The target was a LysR-family transcriptional regulator from Pseudomonadaceae, or possibly a single domain of that protein. The site considered here combined a short β-strand and its flanking loops with a stretch near the C-terminus, and it offered both hydrophobic and charged side chains.

Target sequence: MPAEHPLAARKSIRFEEVLDHEFVGPHLESSVHALLTREAEALGKPLKLRVRISSFDCMCRLVSAGMGLAVLPRSVARQYLRSHRLRMVTPDEPWARRSLLMVFRKYDAASPTLRTLIDHLCR

Starting minibinder, 66 residues: NSLEVNQPEGAVDADGKPIPPQIHRFSFPPNKEPSKEQLREIFEAFAPWFGDRAEELREELERELQ

Computed backbone of the complex, before any changes:
Amino acid sequence: MPAEHPLAARKSIRFEEVLDHEFVGPHLESSVHALLTREAEALGKPLKLRVRISSFDCMCRLVSAGMGLAVLPRSVARQYLRSHRLRMVTPDEPWARRSLLMVFRKYDAASPTLRTLIDHLCR
Amino acid sequence: NSLEVNQPEGAVDADGKPIPPQIHRFSFPPNKEPSKEQLREIFEAFAPWFGDRAEELREELERELQ
Repeated sequence: MPAEHPLAARKSIRFEEVLDHEFVGPHLESSVHALLTREAEALGKPLKLRVRISSFDCMCRLVSAGMGLAVLPRSVARQYLRSHRLRMVTPDEPWARRSLLMVFRKYDAASPTLRTLIDHLCR
Repeated sequence: NSLEVNQPEGAVDADGKPIPPQIHRFSFPPNKEPSKEQLREIFEAFAPWFGDRAEELREELERELQ
């Protein structure tokens, strides 16, 4: 499995292209999730939501473990900009370019199931 | 806190093999660890992503739970 997500090296990405990949999503009633769902429907493509978790820290751990990409508000994503494990990419869409960042796995030497399960103790 | 693992129709594992559609949902109280049984169930929900390595990783999990 590649060390980084295929899209992680991109400077910006159109949303239609991102829809070909799997997502890690936030807890229910997220305005981001509602927006992504609406935009995916407008493009006639499914939103491939593989995992939903209630904590942004846990979402980022799942992304670094290779479970998918995430989309975060820029204000939230700023907390993780210095992560060596994650790459933030600007969506090339008028509705997202200034407000959201796409979060991809950049670097993680290993992400075994045991590490992931320990991370679920994300106290 | 909650975790949902979704396996929509057409999903494939880490080796590209088809897996059946299913949704796994887990809830636990805030600030409490999942039980050993819940950890096993969570592992099995992720197992399709591990492909041929799932059995090896399952054994590692059981050692850690002991």

The target's strand ran from Val51 to Ile53, and its C-terminal stretch from Pro112 to Arg123. All structures were generated by a model and all effects on binding were predicted from them, so nothing here was measured. Each variant was made from, and compared with, the best design up to that point, called the parent.

## Variant 1: L61F

L61F put an aromatic ring in place of Leu61 in the binder's second helix. The starting design had no reliable placement on the target, so the leucine had no assignable partners. The variant ranked about the same, and the mutation was not kept. Its placement was also uncertain, suggesting that extra hydrophobic bulk here was not enough to define an interface.

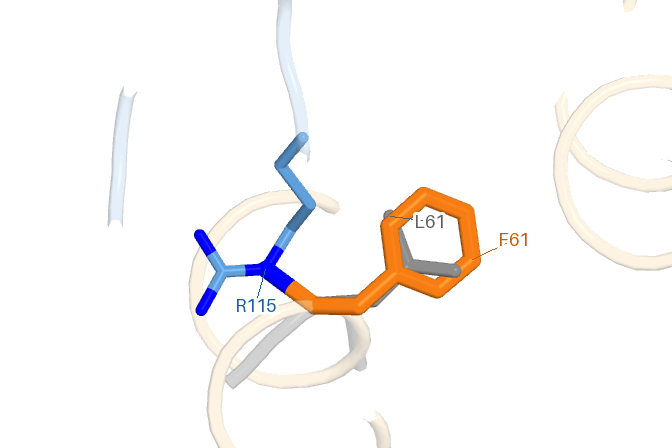
L61F near target Arg115, with the old binder laid onto the new pose and, as in all close-ups, the old side chain gray, the new one orange and target residues blue. In every panel, a dashed line is a polar contact in that particular model; the description keeps to bonds found in a majority of the models.

## Variant 2: N1Q and E64L

N1Q lengthened the amide side chain at the start of the binder's first strand, and E64L replaced an acid with a hydrophobic residue in the second helix. Neither original residue had dependable contacts. The calculation favored the pair, and this variant became the parent.

The binder now took up a defined position. Its Gln1 lay against target Ile53 and hydrogen-bonded to Ser54, while its Leu64 rested on target Pro112. The longer reach of glutamine and a nonpolar partner for the proline ring could both have helped, but their contributions could not be separated.

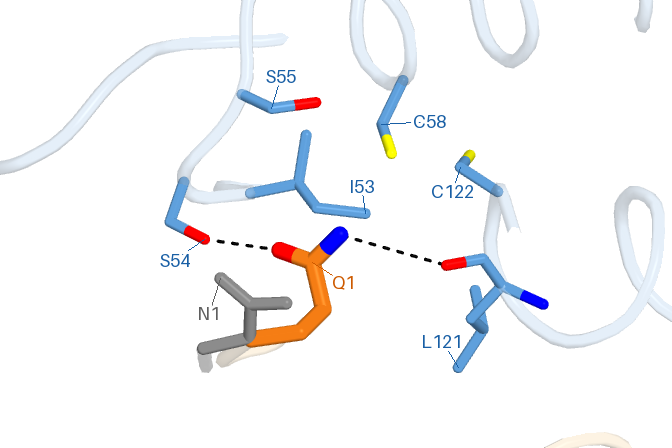
N1Q among target Ile53, Ser54, Ser55, Cys58, Leu121 and Cys122.

## Variant 3: L3M

Binder Leu3, in the first strand, touched target Ile53 and Leu121, bridging the two parts of the site. L3M exchanged it for a longer, unbranched side chain. The modelled interaction became much weaker, and the parent was retained. The variant could not be placed with confidence, perhaps because flexible methionine filled this space less snugly than branched leucine.

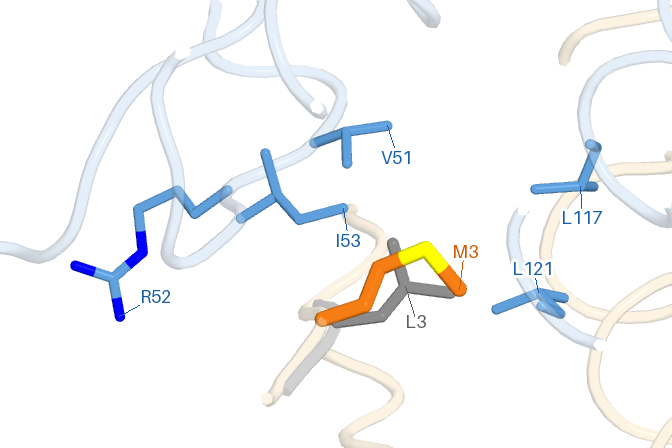
L3M with target Val51, Arg52, Ile53, Leu117 and Leu121.

## Variant 4: F50I

F50I replaced Phe50 of the binder's first helix, whose ring lay against target Leu114. The variant ranked lower and was dropped. No trustworthy pose remained to show new contacts. Isoleucine is shorter and branches next to the backbone, so it may have lacked the reach or shape to stand in for the ring.

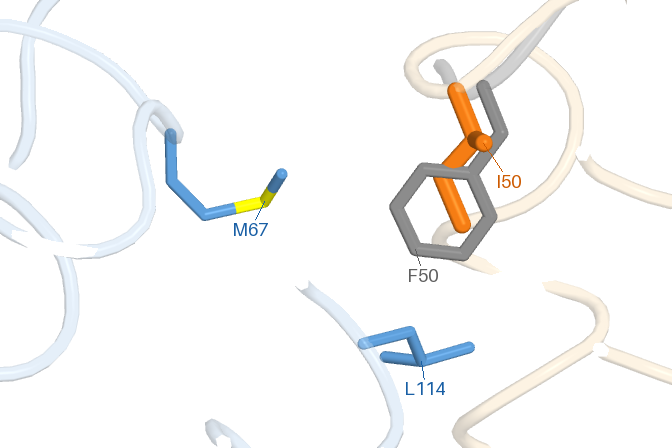
F50I beside target Met67 and Leu114.

## Variant 5: E33Y and F50Y

Two tyrosines were introduced together. E33Y changed a binder loop residue that only grazed target His120 and Arg123, and F50Y added a hydroxyl to the ring contacting target Leu114. By the score, the result was far inferior to the parent, and its position on the target was unresolved. Burying a hydroxyl beside leucine could have been costly, as could removing an acid near arginine, but neither mutation could be blamed individually.

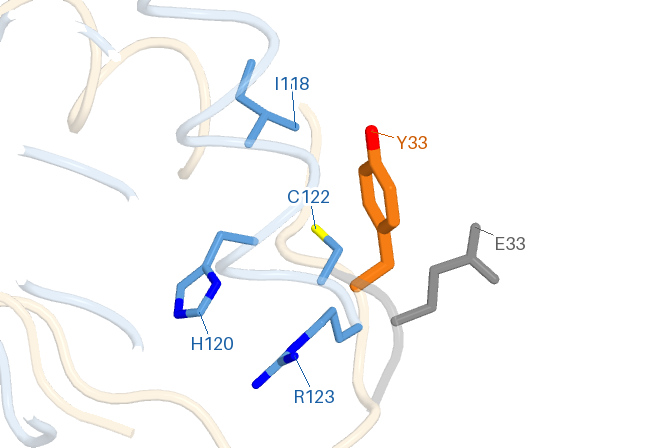
E33Y near target Ile118, His120, Cys122 and Arg123.

## Variant 6: Q1D and W49H

Q1D placed a short acid where binder Gln1 had met target Ile53 and Ser54. W49H shrank the first-helix tryptophan that leaned on target Glu22 and Arg50. This combination was strongly disfavored by the calculation and was discarded. It yielded no dependable complex. A charge beside the target's isoleucine and the loss of a broad aromatic face were both plausible causes, and this comparison could not distinguish them.

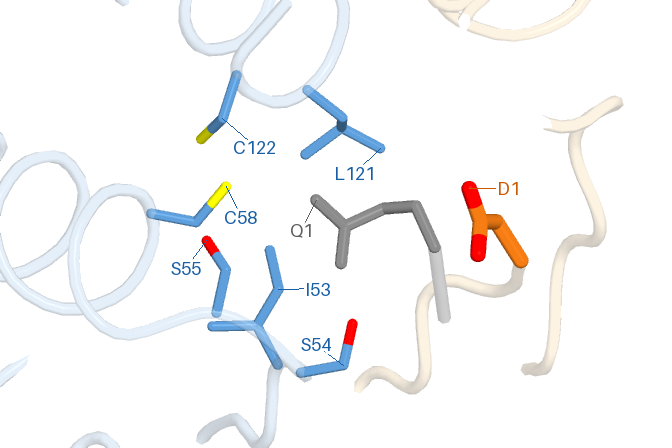
Q1D, with the variant laid onto the parent's pose, near target Ile53, Ser54, Ser55 and Leu121.

## Variant 7: E4H and F43Y

Binder Glu4 paired its backbone with that of target Arg52, lay along the arginine and formed a salt bridge with it. Binder Phe43, in the first helix, touched target Thr113. With E4H and F43Y together, the modelled interaction weakened, so the parent stayed. The binder's placement became uncertain. Histidine would have given up the charge pairing, and tyrosine would have needed room for its hydroxyl, so either could have contributed.

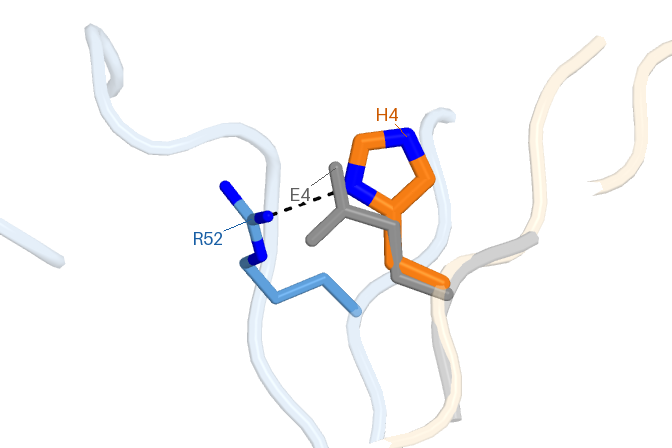
E4H opposite target Arg52.

## Variant 8: Q1T

Q1T substituted a small, branched side chain for the binder glutamine that contacted target Ile53 and hydrogen-bonded to Ser54. The ranking was essentially unchanged, and Gln1 was kept. Threonine still touched Ile53 but lacked the hydrogen bond, which suggested that this bond added little to the predicted binding.

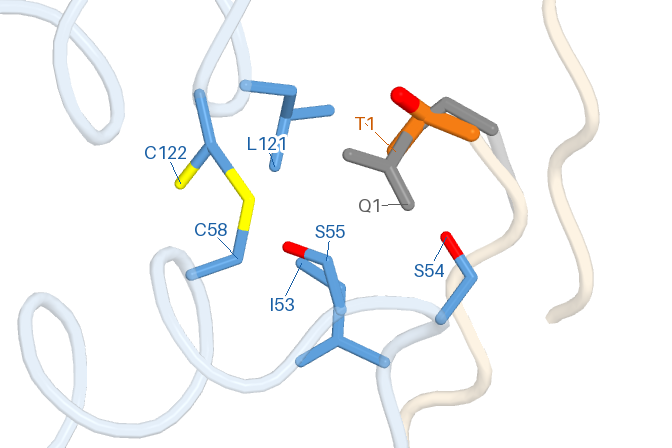
Q1T alongside target Ile53, Ser54, Ser55, Cys58, Leu121 and Cys122.

## Variant 9: F46Y

Phe46 projected from the binder's first helix onto target Val51 and Met67. F46Y added a single hydroxyl to its tip. The variant ranked far lower and was set aside, with no well-defined pose. The likely reason was the nonpolar setting, where a hydroxyl would take up space and shed its water without finding a good hydrogen-bond partner.

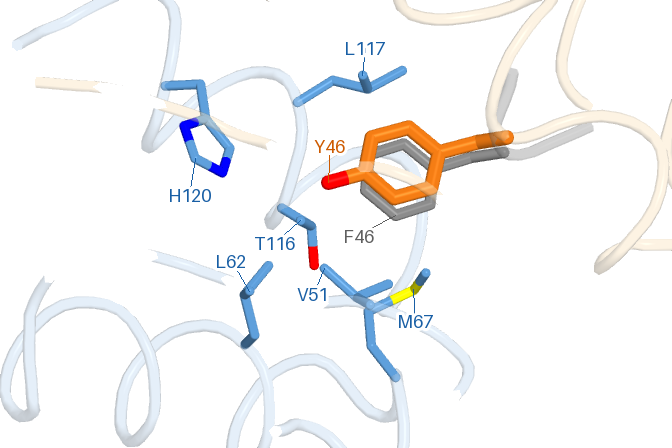
F46Y with target Val51, Leu62, Met67, Thr116, Leu117 and His120.

## Variant 10: L3V and F43L

L3V shortened the binder leucine between target Ile53 and Leu121, while F43L removed the ring that touched target Thr113. The pair was inferior by the score and was not carried forward.

Val3 kept both of the leucine's partners, and Leu43 met target Leu117 instead of Thr113. Binder Phe46 gained a contact with target Leu121, and binder Phe50 one with target Met67. Meanwhile the binder lost the packing of Trp49 on Glu22, that of Glu60 on Pro112, and the backbone hydrogen bond from its Leu57 to Thr113. The smaller side chains may have let the hydrophobic center resettle at the expense of the edges.

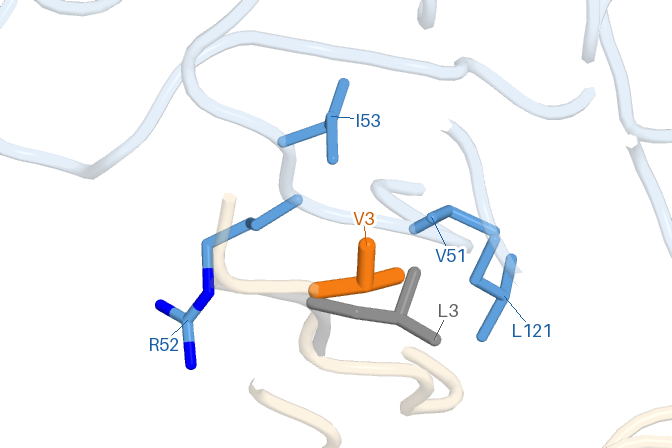
L3V next to target Val51, Arg52, Ile53 and Leu121.

## Variant 11: L3K

L3K brought a long, positively charged side chain to the binder position that contacted target Ile53 and Leu121. The calculation disfavored it heavily, leaving the parent in place. No reliable complex emerged, probably because two aliphatic neighbors offered nothing to compensate for burying a charge.

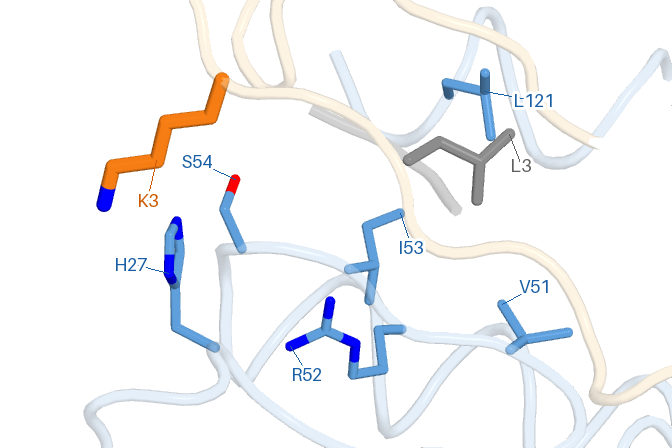
L3K, with the variant superposed on the parent's pose, near target His27, Val51, Ile53 and Leu121.

## Variant 12: P8Y

Pro8 sat in the loop after the binder's first strand and made no consistent contact with the target. P8Y replaced it with a large, polar aromatic residue. The modelled interaction became much stronger, and the variant took over as parent.

Tyr8 lay against target Glu22, Lys48 and Arg50 and hydrogen-bonded to Glu22. Binder Trp49 also gained a hydrogen bond to Glu22, while binder Asn6 stopped packing against Arg50. Tyrosine probably suited this charged patch because its ring could cover the aliphatic parts of long side chains while its hydroxyl engaged the carboxylate.

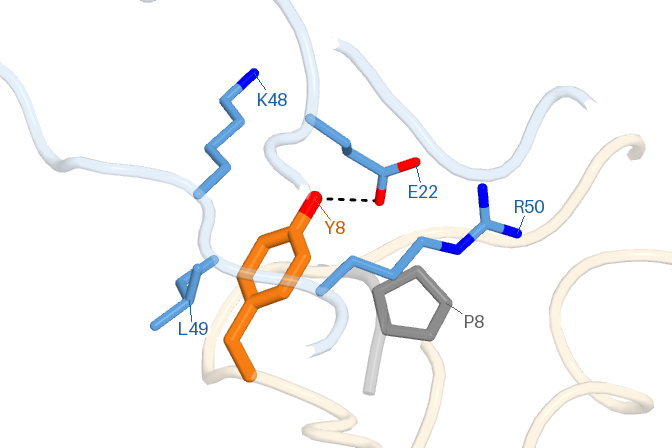
P8Y, with the old binder laid onto the new pose, beside target Glu22, Lys48, Leu49 and Arg50.

## Variant 13: L3N

In the new parent, binder Leu3 rested on target Ile53. L3N swapped it for a polar amide of similar size. This variant ranked much lower and was not kept. Even with Tyr8 present, the binder lost its defined placement, implying that position 3 needed nonpolar character as well as a suitable size.

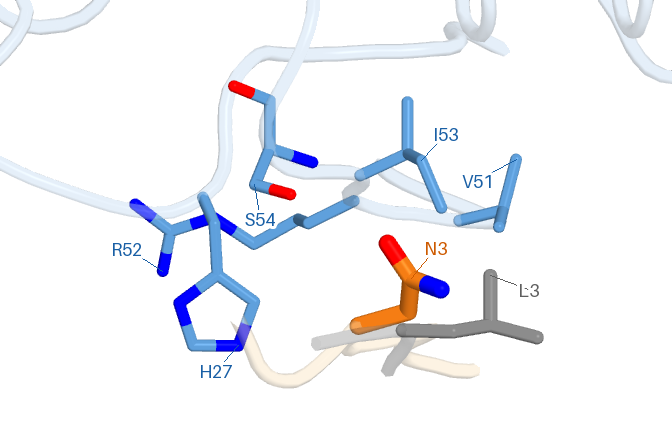
L3N, with the variant laid onto the parent's pose, near target His27 and Val51 through Ser54.

## Variant 14: S2N

Ser2, in the binder's first strand, touched and hydrogen-bonded to target His27 and paired its backbone with target Ser54. S2N changed its hydroxyl side chain to a larger amide. The variant was superior by the score and became the parent.

Asn2 gave up the hydrogen bond to His27 but stayed against that residue. It kept the backbone pairing and added a further backbone hydrogen bond to Ser54, and binder Gln1 now bonded to the backbone of the same serine. The gain seemed to come from better seating of the end of the strand.

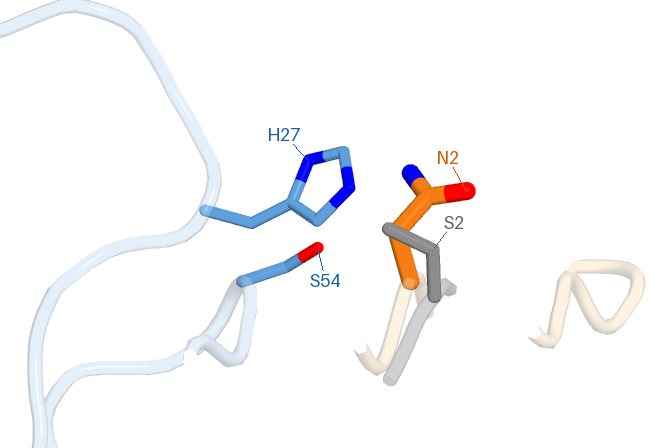
S2N with target His27 and Ser54.

## Variant 15: L3M

L3M was made again, now in a parent carrying Asn2 and Tyr8, in which Leu3 contacted target Ile53 and Leu121. The variant ranked lower, and leucine stayed.

This time the complex remained defined, with Met3 touching both partners and target Val51 too. Binder Glu4 gained a salt bridge to target Arg52, and binder Glu60 and Leu64 reached target Thr113. However, the binder lost the Gln1 hydrogen bond and Asn2 backbone pairing with Ser54, along with the contact of Phe43 with Thr113. The longer side chain may have pushed the strand end out of position, a cost the added contacts did not repay.

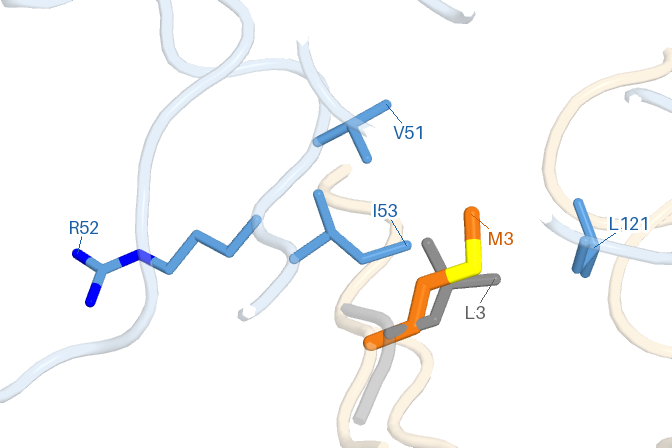
L3M against target Val51, Arg52, Ile53 and Leu121.

## Variant 16: L61H

Binder Leu61 lay against target Thr113 and Leu117 and made a backbone hydrogen bond to Thr113. L61H introduced a polar ring there. The calculation showed no real preference, so the parent was unchanged. Histidine reproduced all of these contacts, and the tolerance may partly have reflected a hydrogen bond that did not require a particular side chain.

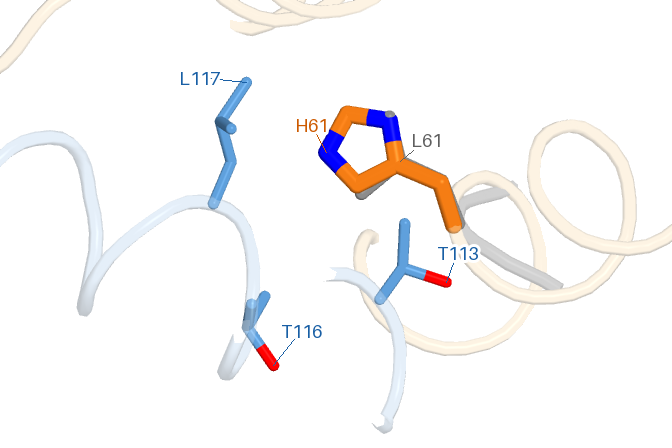
L61H near target Thr113, Thr116 and Leu117.

## Variant 17: W49H

W49H was made on its own, replacing the binder tryptophan that hydrogen-bonded to target Glu22 and lay on Arg50. The modelled interaction weakened sharply, and the mutation was rejected. His49 touched target Met67 and made neither original contact. Its smaller ring apparently could not both cover the arginine and reach the acid. W49H might therefore have been enough to explain variant 6, although that variant had a different parent.

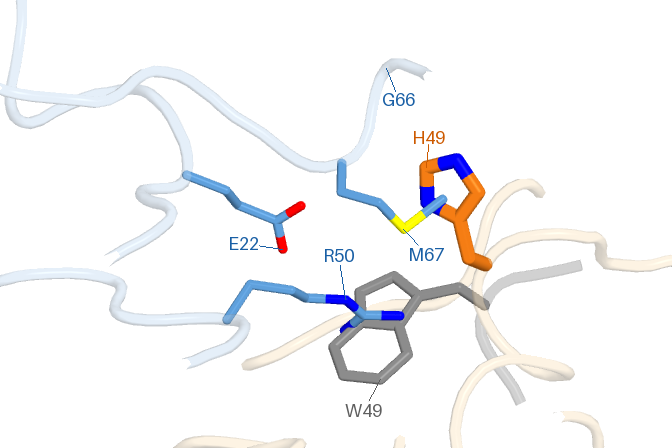
W49H among target Glu22, Arg50, Gly66 and Met67.

## Variant 18: F28L

Phe28, in the binder's second strand, touched target Leu121. F28L made it smaller and aliphatic. The variant ranked level with the parent and was not adopted.

Leu28 preserved the contact, suggesting that a ring was not required. Elsewhere, binder Gln1 moved its hydrogen bond from the backbone of target Ser54 to that of Ser55, binder Asn2 lost its backbone bonds to Ser54, and binder Glu4 gained a salt bridge with target Arg52. These changes may have offset one another.

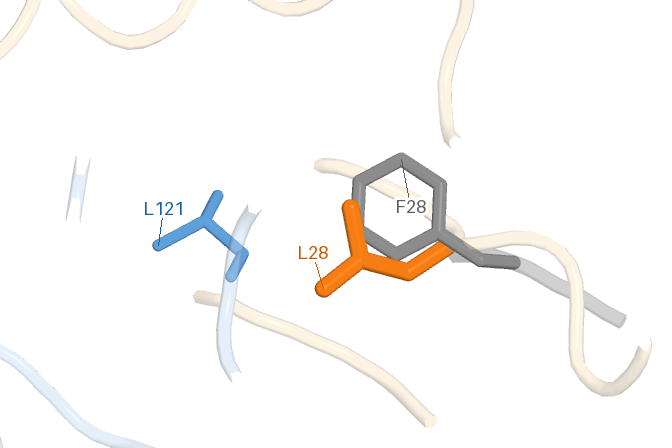
F28L beside target Leu121.

## The resulting design

The best design was variant 14, which carried N1Q, S2N, P8Y and E64L. It ranked far higher than the starting design and had a confidently predicted interface.

Final sequence: QNLEVNQYEGAVDADGKPIPPQIHRFSFPPNKEPSKEQLREIFEAFAPWFGDRAEELREELERLLQ

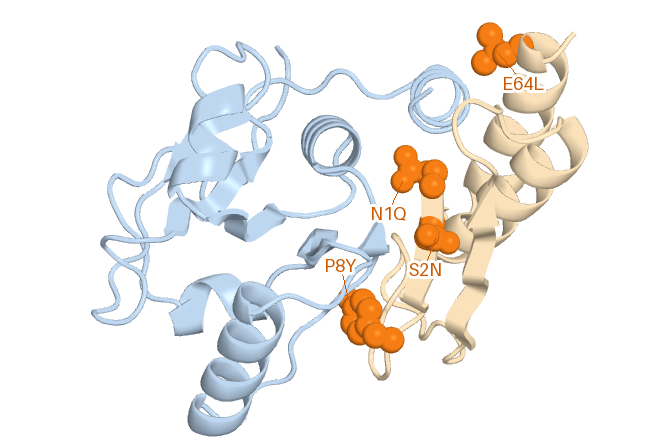
The whole final complex, with the target pale blue, the binder pale orange and the side chains that differ from the start shown as orange spheres.

## What the predictions favored

The predictions favored a binder strand running along the target's strand, with backbone hydrogen bonds from binder Asn2, Glu4 and Asn6 to target Ser54, Arg52 and Arg50, respectively. Asparagine was preferred to serine at position 2, while position 1 accepted glutamine or threonine. Position 3 called for leucine against target Ile53 and Leu121. Methionine, lysine and asparagine were all disfavored there, as was valine when combined with F43L.

Beside the strand, the preferred binder presented plain phenylalanine rings, with Phe46 on target Val51 and Met67 and Phe50 on target Leu114. At the charged patch of target Glu22, Lys48 and Arg50, the calculation rewarded large aromatics able to donate a hydrogen bond, namely binder Tyr8 and Trp49. Binder Leu64 covered target Pro112, though its benefit was never separated from that of Gln1. Binder positions 28 and 61 were more forgiving, accepting leucine and histidine, respectively.

The clearest changes to avoid, according to the predictions, were a polar or charged side chain at binder position 3, a hydroxyl on Phe46, isoleucine in place of Phe50 and the smaller histidine ring in place of Trp49.